A binder for this site on the JAB domain-containing protein from Janthinobacterium faces a mixed surface, where strands, loops and the end of a helix set nonpolar side chains among charges of both signs. It must cover the nonpolar groups without cutting charged ones off from water and leaving them unpaired.

Target sequence: MWQMPSQKIYVLFQASVLETFDVYRQNSRTATEAGGVLLGHVRGEHLEVIQATPPLAGDVRHRMQYERNDPAHQTIADLMWRQSDGETRYLGEWHTHPEDRPSPSRVDMNGWTHRALARQDGRATLAVIVGRVGLYVSLVDGAGETALFLECQSS

Starting minibinder, 77 residues: SIEAQYERALRERGIRDPRDQARYVARRAKKVIDQLFEAYAAVADSDLSPAEKRTRQAAIQREINAYHSIIQRYRAR

Predicted structure:
């Protein structure tokens, strides 16, 4: 469970999502970046992430670069939305960094801002970077305003 | 058990189609999960010790996960 301290907004990652992050975490010198979309539920002001799409064959993957190019990420999101009668939806995206405690690059921030601006529902995008040790978890709106989340059980 | 309660409710309502059963269970479980998220926030904002907060929040998270497991079992049928 992750908390935005200023507004007491929480994000829960289901175990399967954390398992996907662990599978692709860049723990070796040669591991490439991975990523995908995050799908789940809006729970009042809170977010529940129930699925992370894995990297797909059409994606660009290098040690320091990930580009989500495979159209199947959107196909998966559309399928989950239809099967759930609109309850399971796109929440945001994730990718890995080869560093222990990641921070977003300018390219990351620009991409997240652009995708948030393009959203038809007007919601901020959940943006996750998976480091070797920790996660960077944030909401990014179409103006580039960022709200950070902290892990609730960090001690 | 929660699953036994949902099976009873489905029988009483005559809901036999598996997709309709999954929709019903998901709608019922959604309401409970929303309440569990609010309970988690209330514990975080309370005067409890850090150790008591961790214990109660872990229990709430386990309960949320249990409801998701039930939803997934009905969707896989």
């Amino acid at each position: 469970m992750w908390q935005m301290p200023s507004q007491k907004i929480y994000v829960l990652f289901q175990a399967s999502v954390l398992e996907t992050f662990d599978v692709y975490r860049q723990n070796s010198r040669t591991a490439t970046e991975a990523g995908g979309v995050l799908l789940g539920h809006v729970r009042g002001e809170h977010l529940e992430v129930i699925q992370a799409t894995p990297p797909l064959a059409g994606d660009v993957r290098h040690r320091m670069q990930y580009e989500r190019n495979d159209p199947a990420h959107q196909t998966i999101a559309d399928l989950m939305w239809r099967q759930s009668d609109g309850e399971t939806r796109y929440l945001g995206e994730w990718h890995t960094h080869p560093e222990d405690r990641p921070s977003p690059s300018r390219v990351d921030m620009n991409g997240w801002t652009h995708r948030a601006l393009a959203r038809q529902d007007g919601r901020a995008t959940l943006a996750v970077i998976v480091g070797r040790v920790g996660l960077y978890v944030s909401l990014v709106d179409g103006a580039g305003e960022t709200a950070l989340f902290l892990e609730c059980q960090s001690s | 058990s929660i699953e036994a309660q949902y099976e009873r409710a489905l029988r009483e309502r005559g809901i036999r189609d598996p997709r309709d059963q999954a929709r019903y269970v998901a709608r019922r479980a959604k309401k409970v999960i929303d309440q569990l998220f609010e309970a988690y926030a209330a514990v975080a904002d309370s005067d409890l010790s850090p150790a008591e907060k961790r214990t109660r929040q872990a229990a709430i998270q386990r309960e949320i996960n249990a409801y998701h497991s039930i939803i997934q079992r009905y969707r896989a049928r």

All structures here are computed, and each effect on binding is inferred from a model's assessment of the interface, not measured. Each trial modifies the best design so far and is compared with it, and replacements carry forward only where stated.

## Trial 1

The replacements are A41→F and D45→W in binder helix 2. A41 rests on target Y10, and D45 forms a salt bridge with target K8. Predicted binding is reduced. The variant cannot be placed reliably on the target. The bulky rings may crowd this end of the interface, but their effects are not separated.

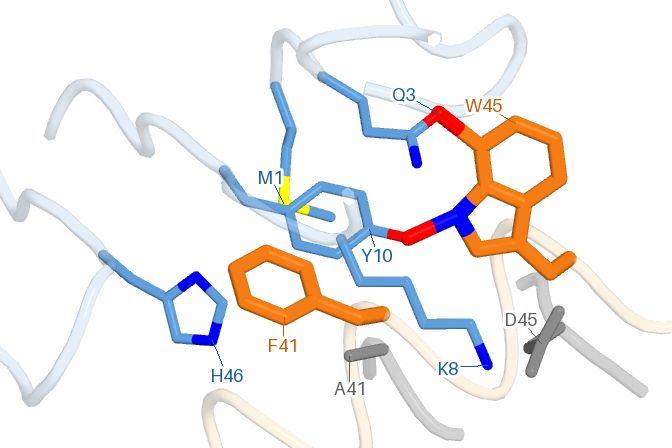
A41→F and D45→W near target K8 and Y10, with old side chains gray, new ones orange and target residues blue. Throughout, dashed lines are the polar contacts of just the one model drawn; a bond that most other predictions lack is treated as absent in the text.

## Trial 2

This trial combines A26→I, A44→D, N65→D and R75→Y. A26 has no stable partner, A44 lies against target Y10, and N65 and R75 graze target Q14 and S84, respectively. The combination underperforms in silico. Its binding geometry is uncertain, so no single replacement can be blamed.

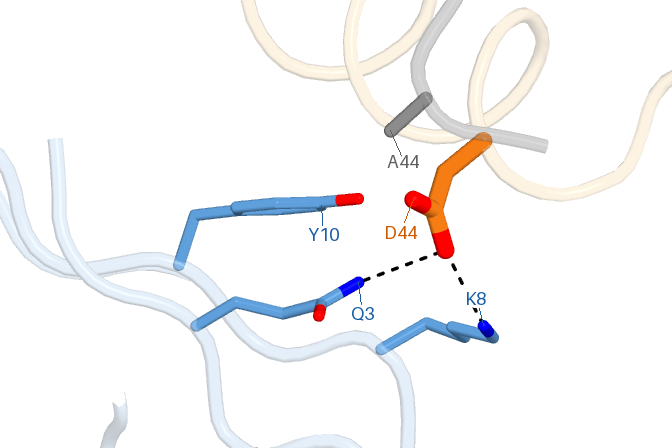
A44→D beside target Q3, K8 and Y10.

## Trial 3

E38→D shortens a side chain that skims target H46, and D45→M removes the charge paired with target K8. Predicted binding is essentially unchanged. D38 keeps its marginal contact and M45 still lies against target K8, suggesting that the salt bridge is dispensable.

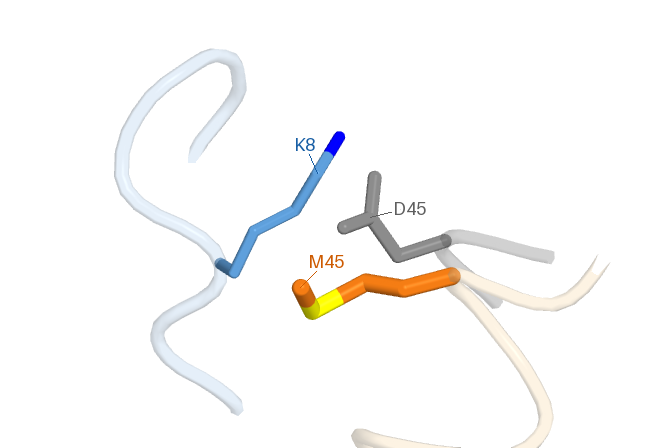
D45→M beside target K8.

## Trial 4

The replacements are F37→Y, A41→L, A44→G and R54→E. F37 sits among target L12, R43, H46 and E48, both alanines meet target Y10, and R54 brushes target Q153 and S155. The set is disfavored by the calculation. No dependable complex emerges, although altered packing or the poor helix propensity of glycine could contribute.

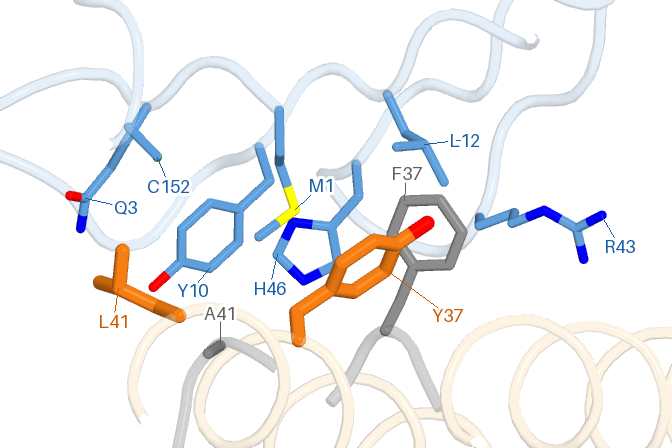
F37→Y and A41→L near target Y10, L12, R43 and H46.

## Trial 5

Q5→N in binder helix 1 accompanies I71→E in helix 3. Neither original residue touches the target consistently. Predicted binding is greatly improved, and both replacements carry forward. N5 gains no partner, whereas E71 forms a salt bridge with target R43, the likelier source of the gain in this design despite the nearby negative charge of target E48. Binder H68 also shifts from target E48 to I50, and binder R75 meets target E87.

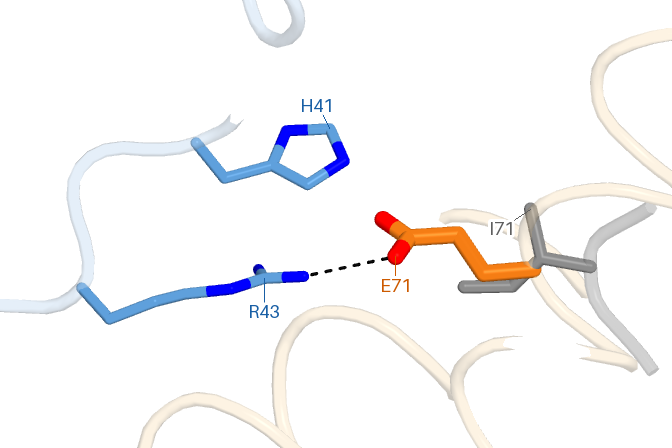
I71→E near target H41 and R43.

## Trial 6

A26→F enlarges a residue with no stable contact, while I33→T puts a smaller, polar side chain where isoleucine touches target R43. The pair strongly outperforms the best design so far in silico and is retained. F26 lies against target S84 and E87, and T33 keeps the contact with target R43. Binder R23, D34 and R75 gain packing against target D85, R43 and M80, respectively. The ring plausibly fills unused space and threonine may suit its charged surroundings, but neither is tested alone.

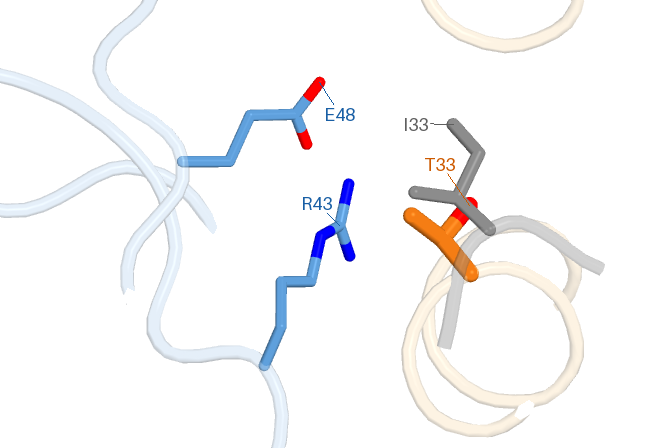
I33→T beside target R43 and E48.

## Trial 7

F37→H is combined with E38→K, R54→N and Q61→A. F37 contacts target L12, R43, H46 and E48, while the others lightly touch target H46, S155, and M1 and L12, respectively. Predicted binding is sharply reduced. The model finds no convincing placement. Loss of the well-packed phenyl ring is a reasonable but unproven explanation.

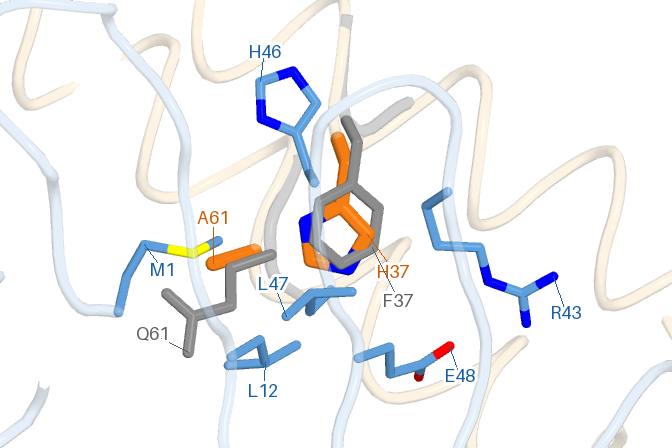
F37→H and Q61→A, overlaid on the earlier design's pose, near target M1, L12, R43 and H46.

## Trial 8

The replacements are Y40→F, A44→D, Q61→K and R75→L. Y40 lies against target M1 and Y10, A44 grazes target Y10, and Q61 grazes target M1 and L12. R75 contacts target M80 and hydrogen-bonds to target T88. The set is favored by the calculation and carries forward.

F40 preserves the ring contacts, D44 hydrogen-bonds to target Q3, K61 settles against target L12, and L75 meets target M80 and Q83. Binder F26 also reaches target H41. Better nonpolar packing and the new hydrogen bond may both help. A44→D also appears in trial 2, so a disfavored set need not rule out each of its members.

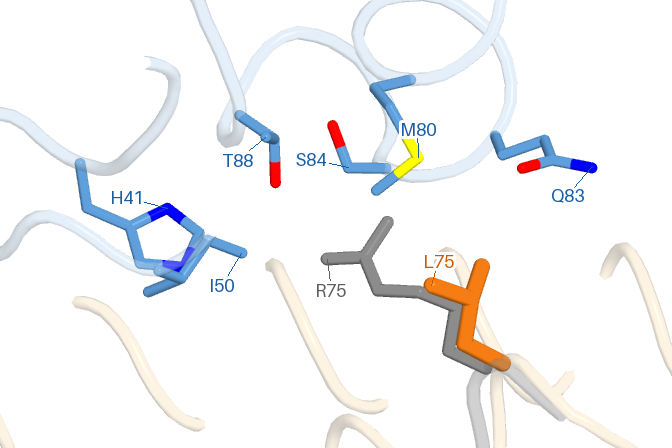
R75→L near target M80, Q83 and T88.

## Trial 9

A22→E alters a residue just within reach of target Q83, and A41→L enlarges one resting on target Y10. Together they are predicted to diminish binding greatly. No reliable pose is obtained. As in trials 1 and 4, a larger residue at binder position 41 may lack room, though other replacements accompany it each time.

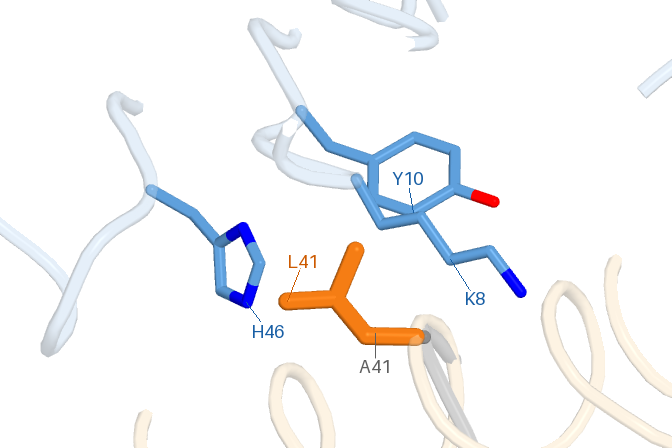
A41→L, overlaid on the earlier design's pose, near target K8, Y10 and H46.

## Trial 10

K61→I and L75→Y change binder helix 3, where K61 contacts target L12 and L75 contacts target M80 and Q83. The variant underperforms in silico. I61 moves to target M1 and Q153, while Y75 meets target I50, M80 and S84 and hydrogen-bonds to target T88. Binder F26 loses target H41. The lost contacts may matter more than those gained here and elsewhere.

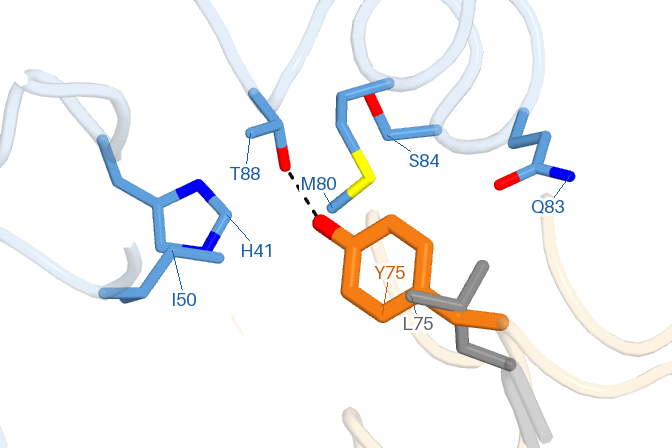
L75→Y among target I50, M80, S84 and T88.

## Trial 11

This trial combines R27→N, Q57→N, N65→T and E71→D. R27 forms a salt bridge with target D85, and N65 hydrogen-bonds to target Q14. Q57 skims target Y10, and E71 now only brushes target H41 and R43. Predicted binding is about the same, and the set is not retained. T65 keeps the hydrogen bond and N57 adds one to target S154, while N27 and D71 lack stable partners. Gains and losses may cancel, or each may be small.

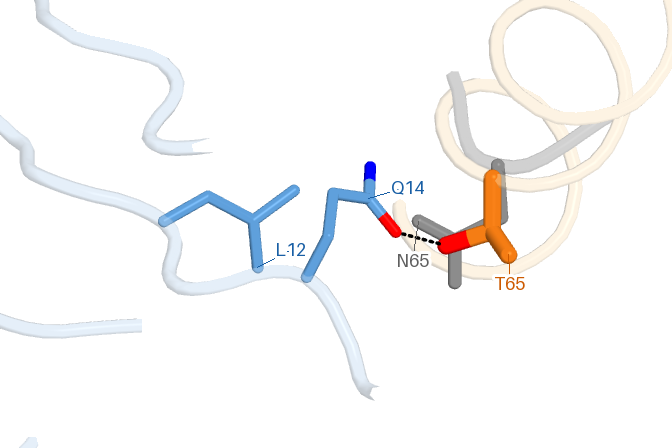
N65→T beside target L12 and Q14.

## Trial 12

F37→Y adds a hydroxyl to the ring among target L12, R43, H46 and E48, and K61→R enlarges the residue on target L12. The pair is strongly disfavored by the calculation. Y37 keeps its neighbors and hydrogen-bonds to target E48, but R61 leaves target L12 for M1. Binder D34 loses its packing against target R43, and binder D45 its salt bridge with target K8. The new bond may not repay the cost of desolvating the hydroxyl and disturbing other contacts.

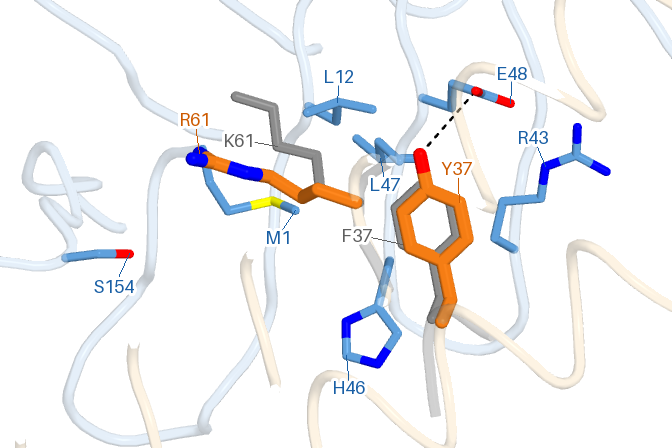
F37→Y and K61→R near target M1, L12, R43 and E48.

## Trial 13

The replacements are K30→R and D44→S. K30 hydrogen-bonds to the backbone of target V42 and lies against target E87, while D44 hydrogen-bonds to target Q3. Predicted binding is reduced. R30 trades the backbone bond for a salt bridge with target E87, and S44 bonds to target Y10 instead. One or both original hydrogen bonds probably suit the site better.

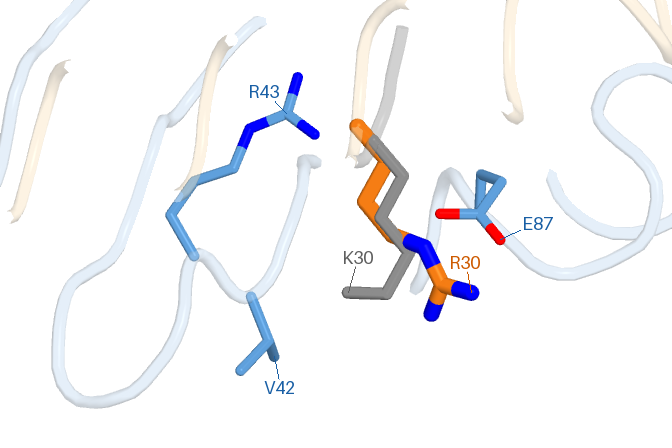
K30→R near target V42, R43 and E87.

## Trial 14

F37→H and F40→N make two aromatic positions polar. F37 contacts target L12, R43, H46 and E48, and F40 covers target M1 and Y10. The variant underperforms by a wide margin in silico. It has no well-defined pose, consistent with a need for nonpolar cover over this patch.

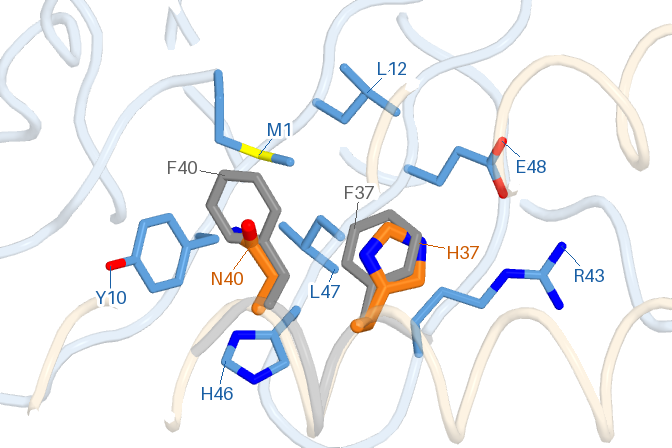
F37→H and F40→N, overlaid on the earlier design's pose, near target M1, Y10, L12 and R43.

## Trial 15

R27→E, K30→D, H68→D and E71→A are made together. R27 pairs with target D85, K30 contacts target V42 and E87, H68 lies against target Q14 and I50, and E71 grazes target H41 and R43. Predicted binding is greatly reduced. No trustworthy complex results, but repulsion is plausible because the new carboxylates would lie near target D85, E87 and E48.

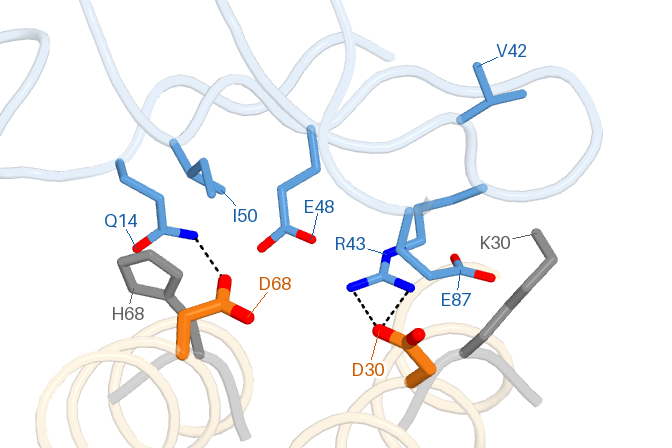
H68→D and K30→D near target Q14, V42, E48, I50 and E87.

## Trial 16

The replacements are R27→E, A58→D, K61→H and E71→L. R27 pairs with target D85 and K61 contacts target L12. A58 skims target S155, and E71 skims target H41 and R43. The calculation strongly disfavors the set. E27 has no stable partner, H61 keeps target L12, and D58 and L71 remain peripheral. Binder R23 now pairs with target D85, while binder K30 approaches the like charge of target R43. Since neutral N27 is tolerated in trial 11, charge repulsion is a likelier cause than the missing salt bridge alone.

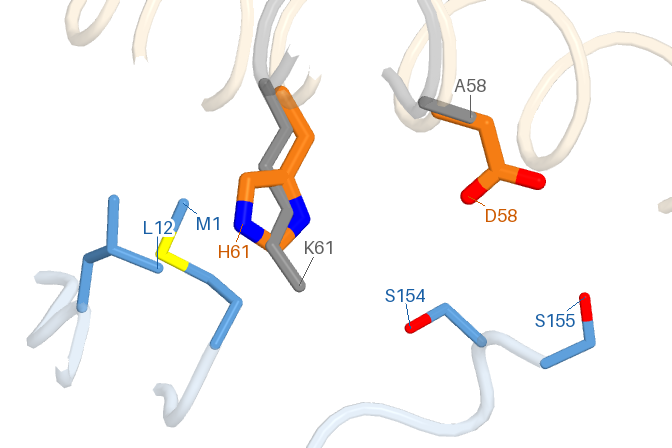
K61→H and A58→D near target L12, S154 and S155.

## Trial 17

F37→W enlarges the ring among target L12, R43, H46 and E48, and E71→S shortens a residue marginally touching target H41 and R43. The pair is predicted to diminish binding. W37 adds contact with target M1 and a hydrogen bond to target E48, while S71 has no stable partner. Binder R23, D34 and A41 lose packing, suggesting that the larger ring displaces helix 2.

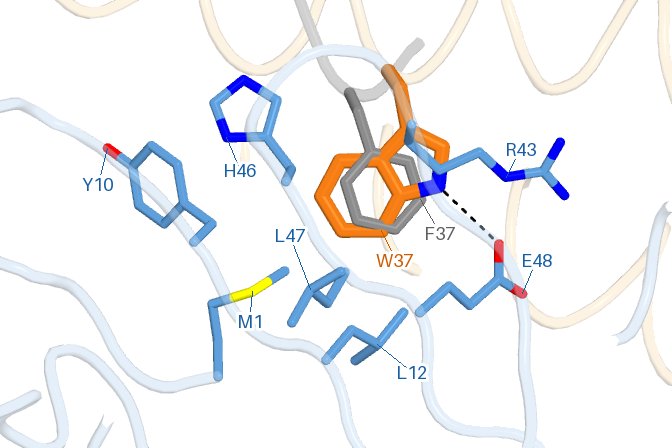
F37→W among target M1, L12, R43, H46 and E48.

## Trial 18

F26→Y is paired with Q57→S. F26 lies against target H41, S84 and E87, whereas Q57 only grazes target Y10. Predicted binding is markedly reduced. Y26 retains only target E87, S57 brushes target S154, and binder R23, D34 and L75 each lose a packing contact. The hydroxyl may prevent the ring from seating as phenylalanine does.

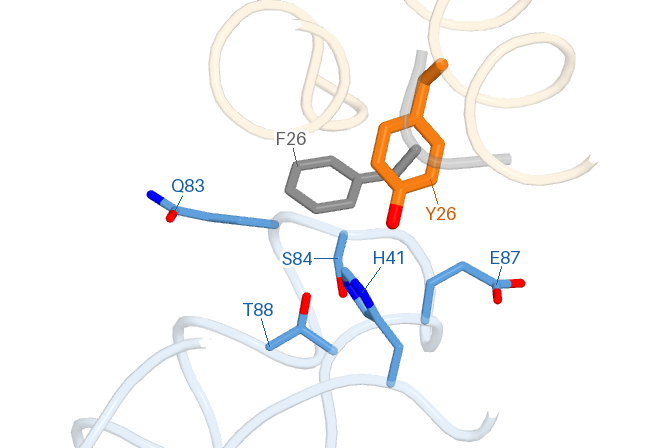
F26→Y near target H41, S84 and E87.

## Trial 19

The replacements are R23→Q and T33→Y. R23 hydrogen-bonds to the backbone of target R82 and lies against target D85, while T33 touches target R43. The variant substantially underperforms in silico. Both new residues keep these contacts, and only the packing of binder D34 against target R43 is lost. The contacts do not explain so large an effect.

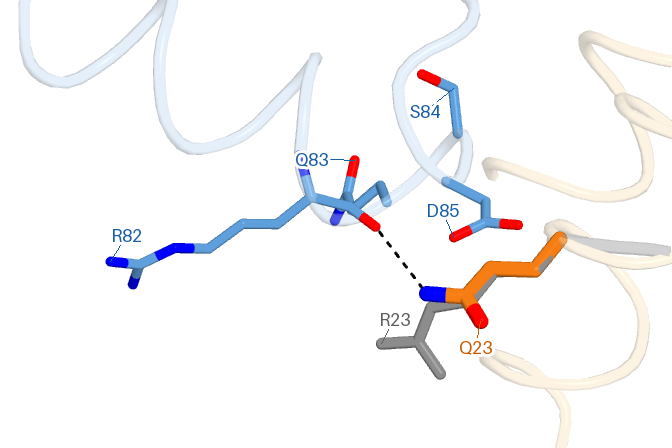
R23→Q near target R82 and D85.

## The resulting design

The best design overall comes from trial 8 and far outperforms the starting design in silico. It carries Q5→N, A26→F, I33→T, Y40→F, A44→D, Q61→K, I71→E and R75→L.

Final sequence: SIEANYERALRERGIRDPRDQARYVFRRAKKVTDQLFEAFAAVDDSDLSPAEKRTRQAAIKREINAYHSIEQRYLAR

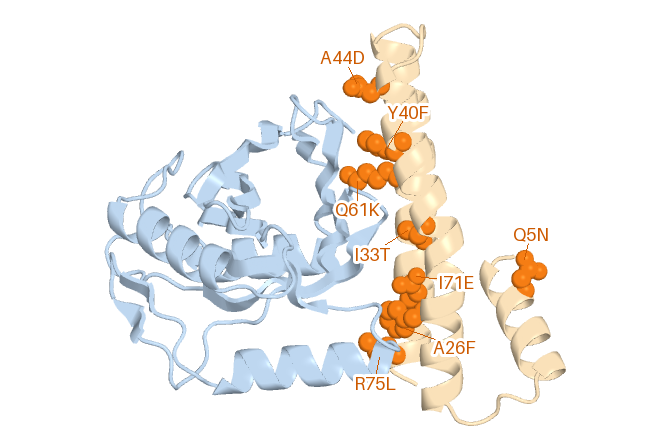
The whole final complex, with the target pale blue, the binder pale orange and side chains that differ from the start as orange spheres.

The predictions favor an interface carried by binder helix 2, although each preference is inferred from combined replacements. Phenylalanine suits position 26 against target H41, S84 and E87, position 37 among target L12, R43, H46 and E48, and position 40 over target M1 and Y10. Small residues suit position 33 beside target R43 and position 41 beside target Y10. Binder K30 and D44 supply hydrogen bonds to target V42 and Q3. On helix 3, the calculation favors lysine at 61 against target L12 and leucine at 75 against target M80, with H68 covering target I50 and an acidic residue at 71, whose salt bridge does not persist in the final model.

The predictions disfavor sets that put tyrosine at binder position 26, histidine, tyrosine or tryptophan at 37, bulk at 33 or 41, or acids at 27 and 30 facing target D85 and E87. Overall, they favor well-fitted nonpolar side chains bordered by compatible charges over larger residues that merely add contacts.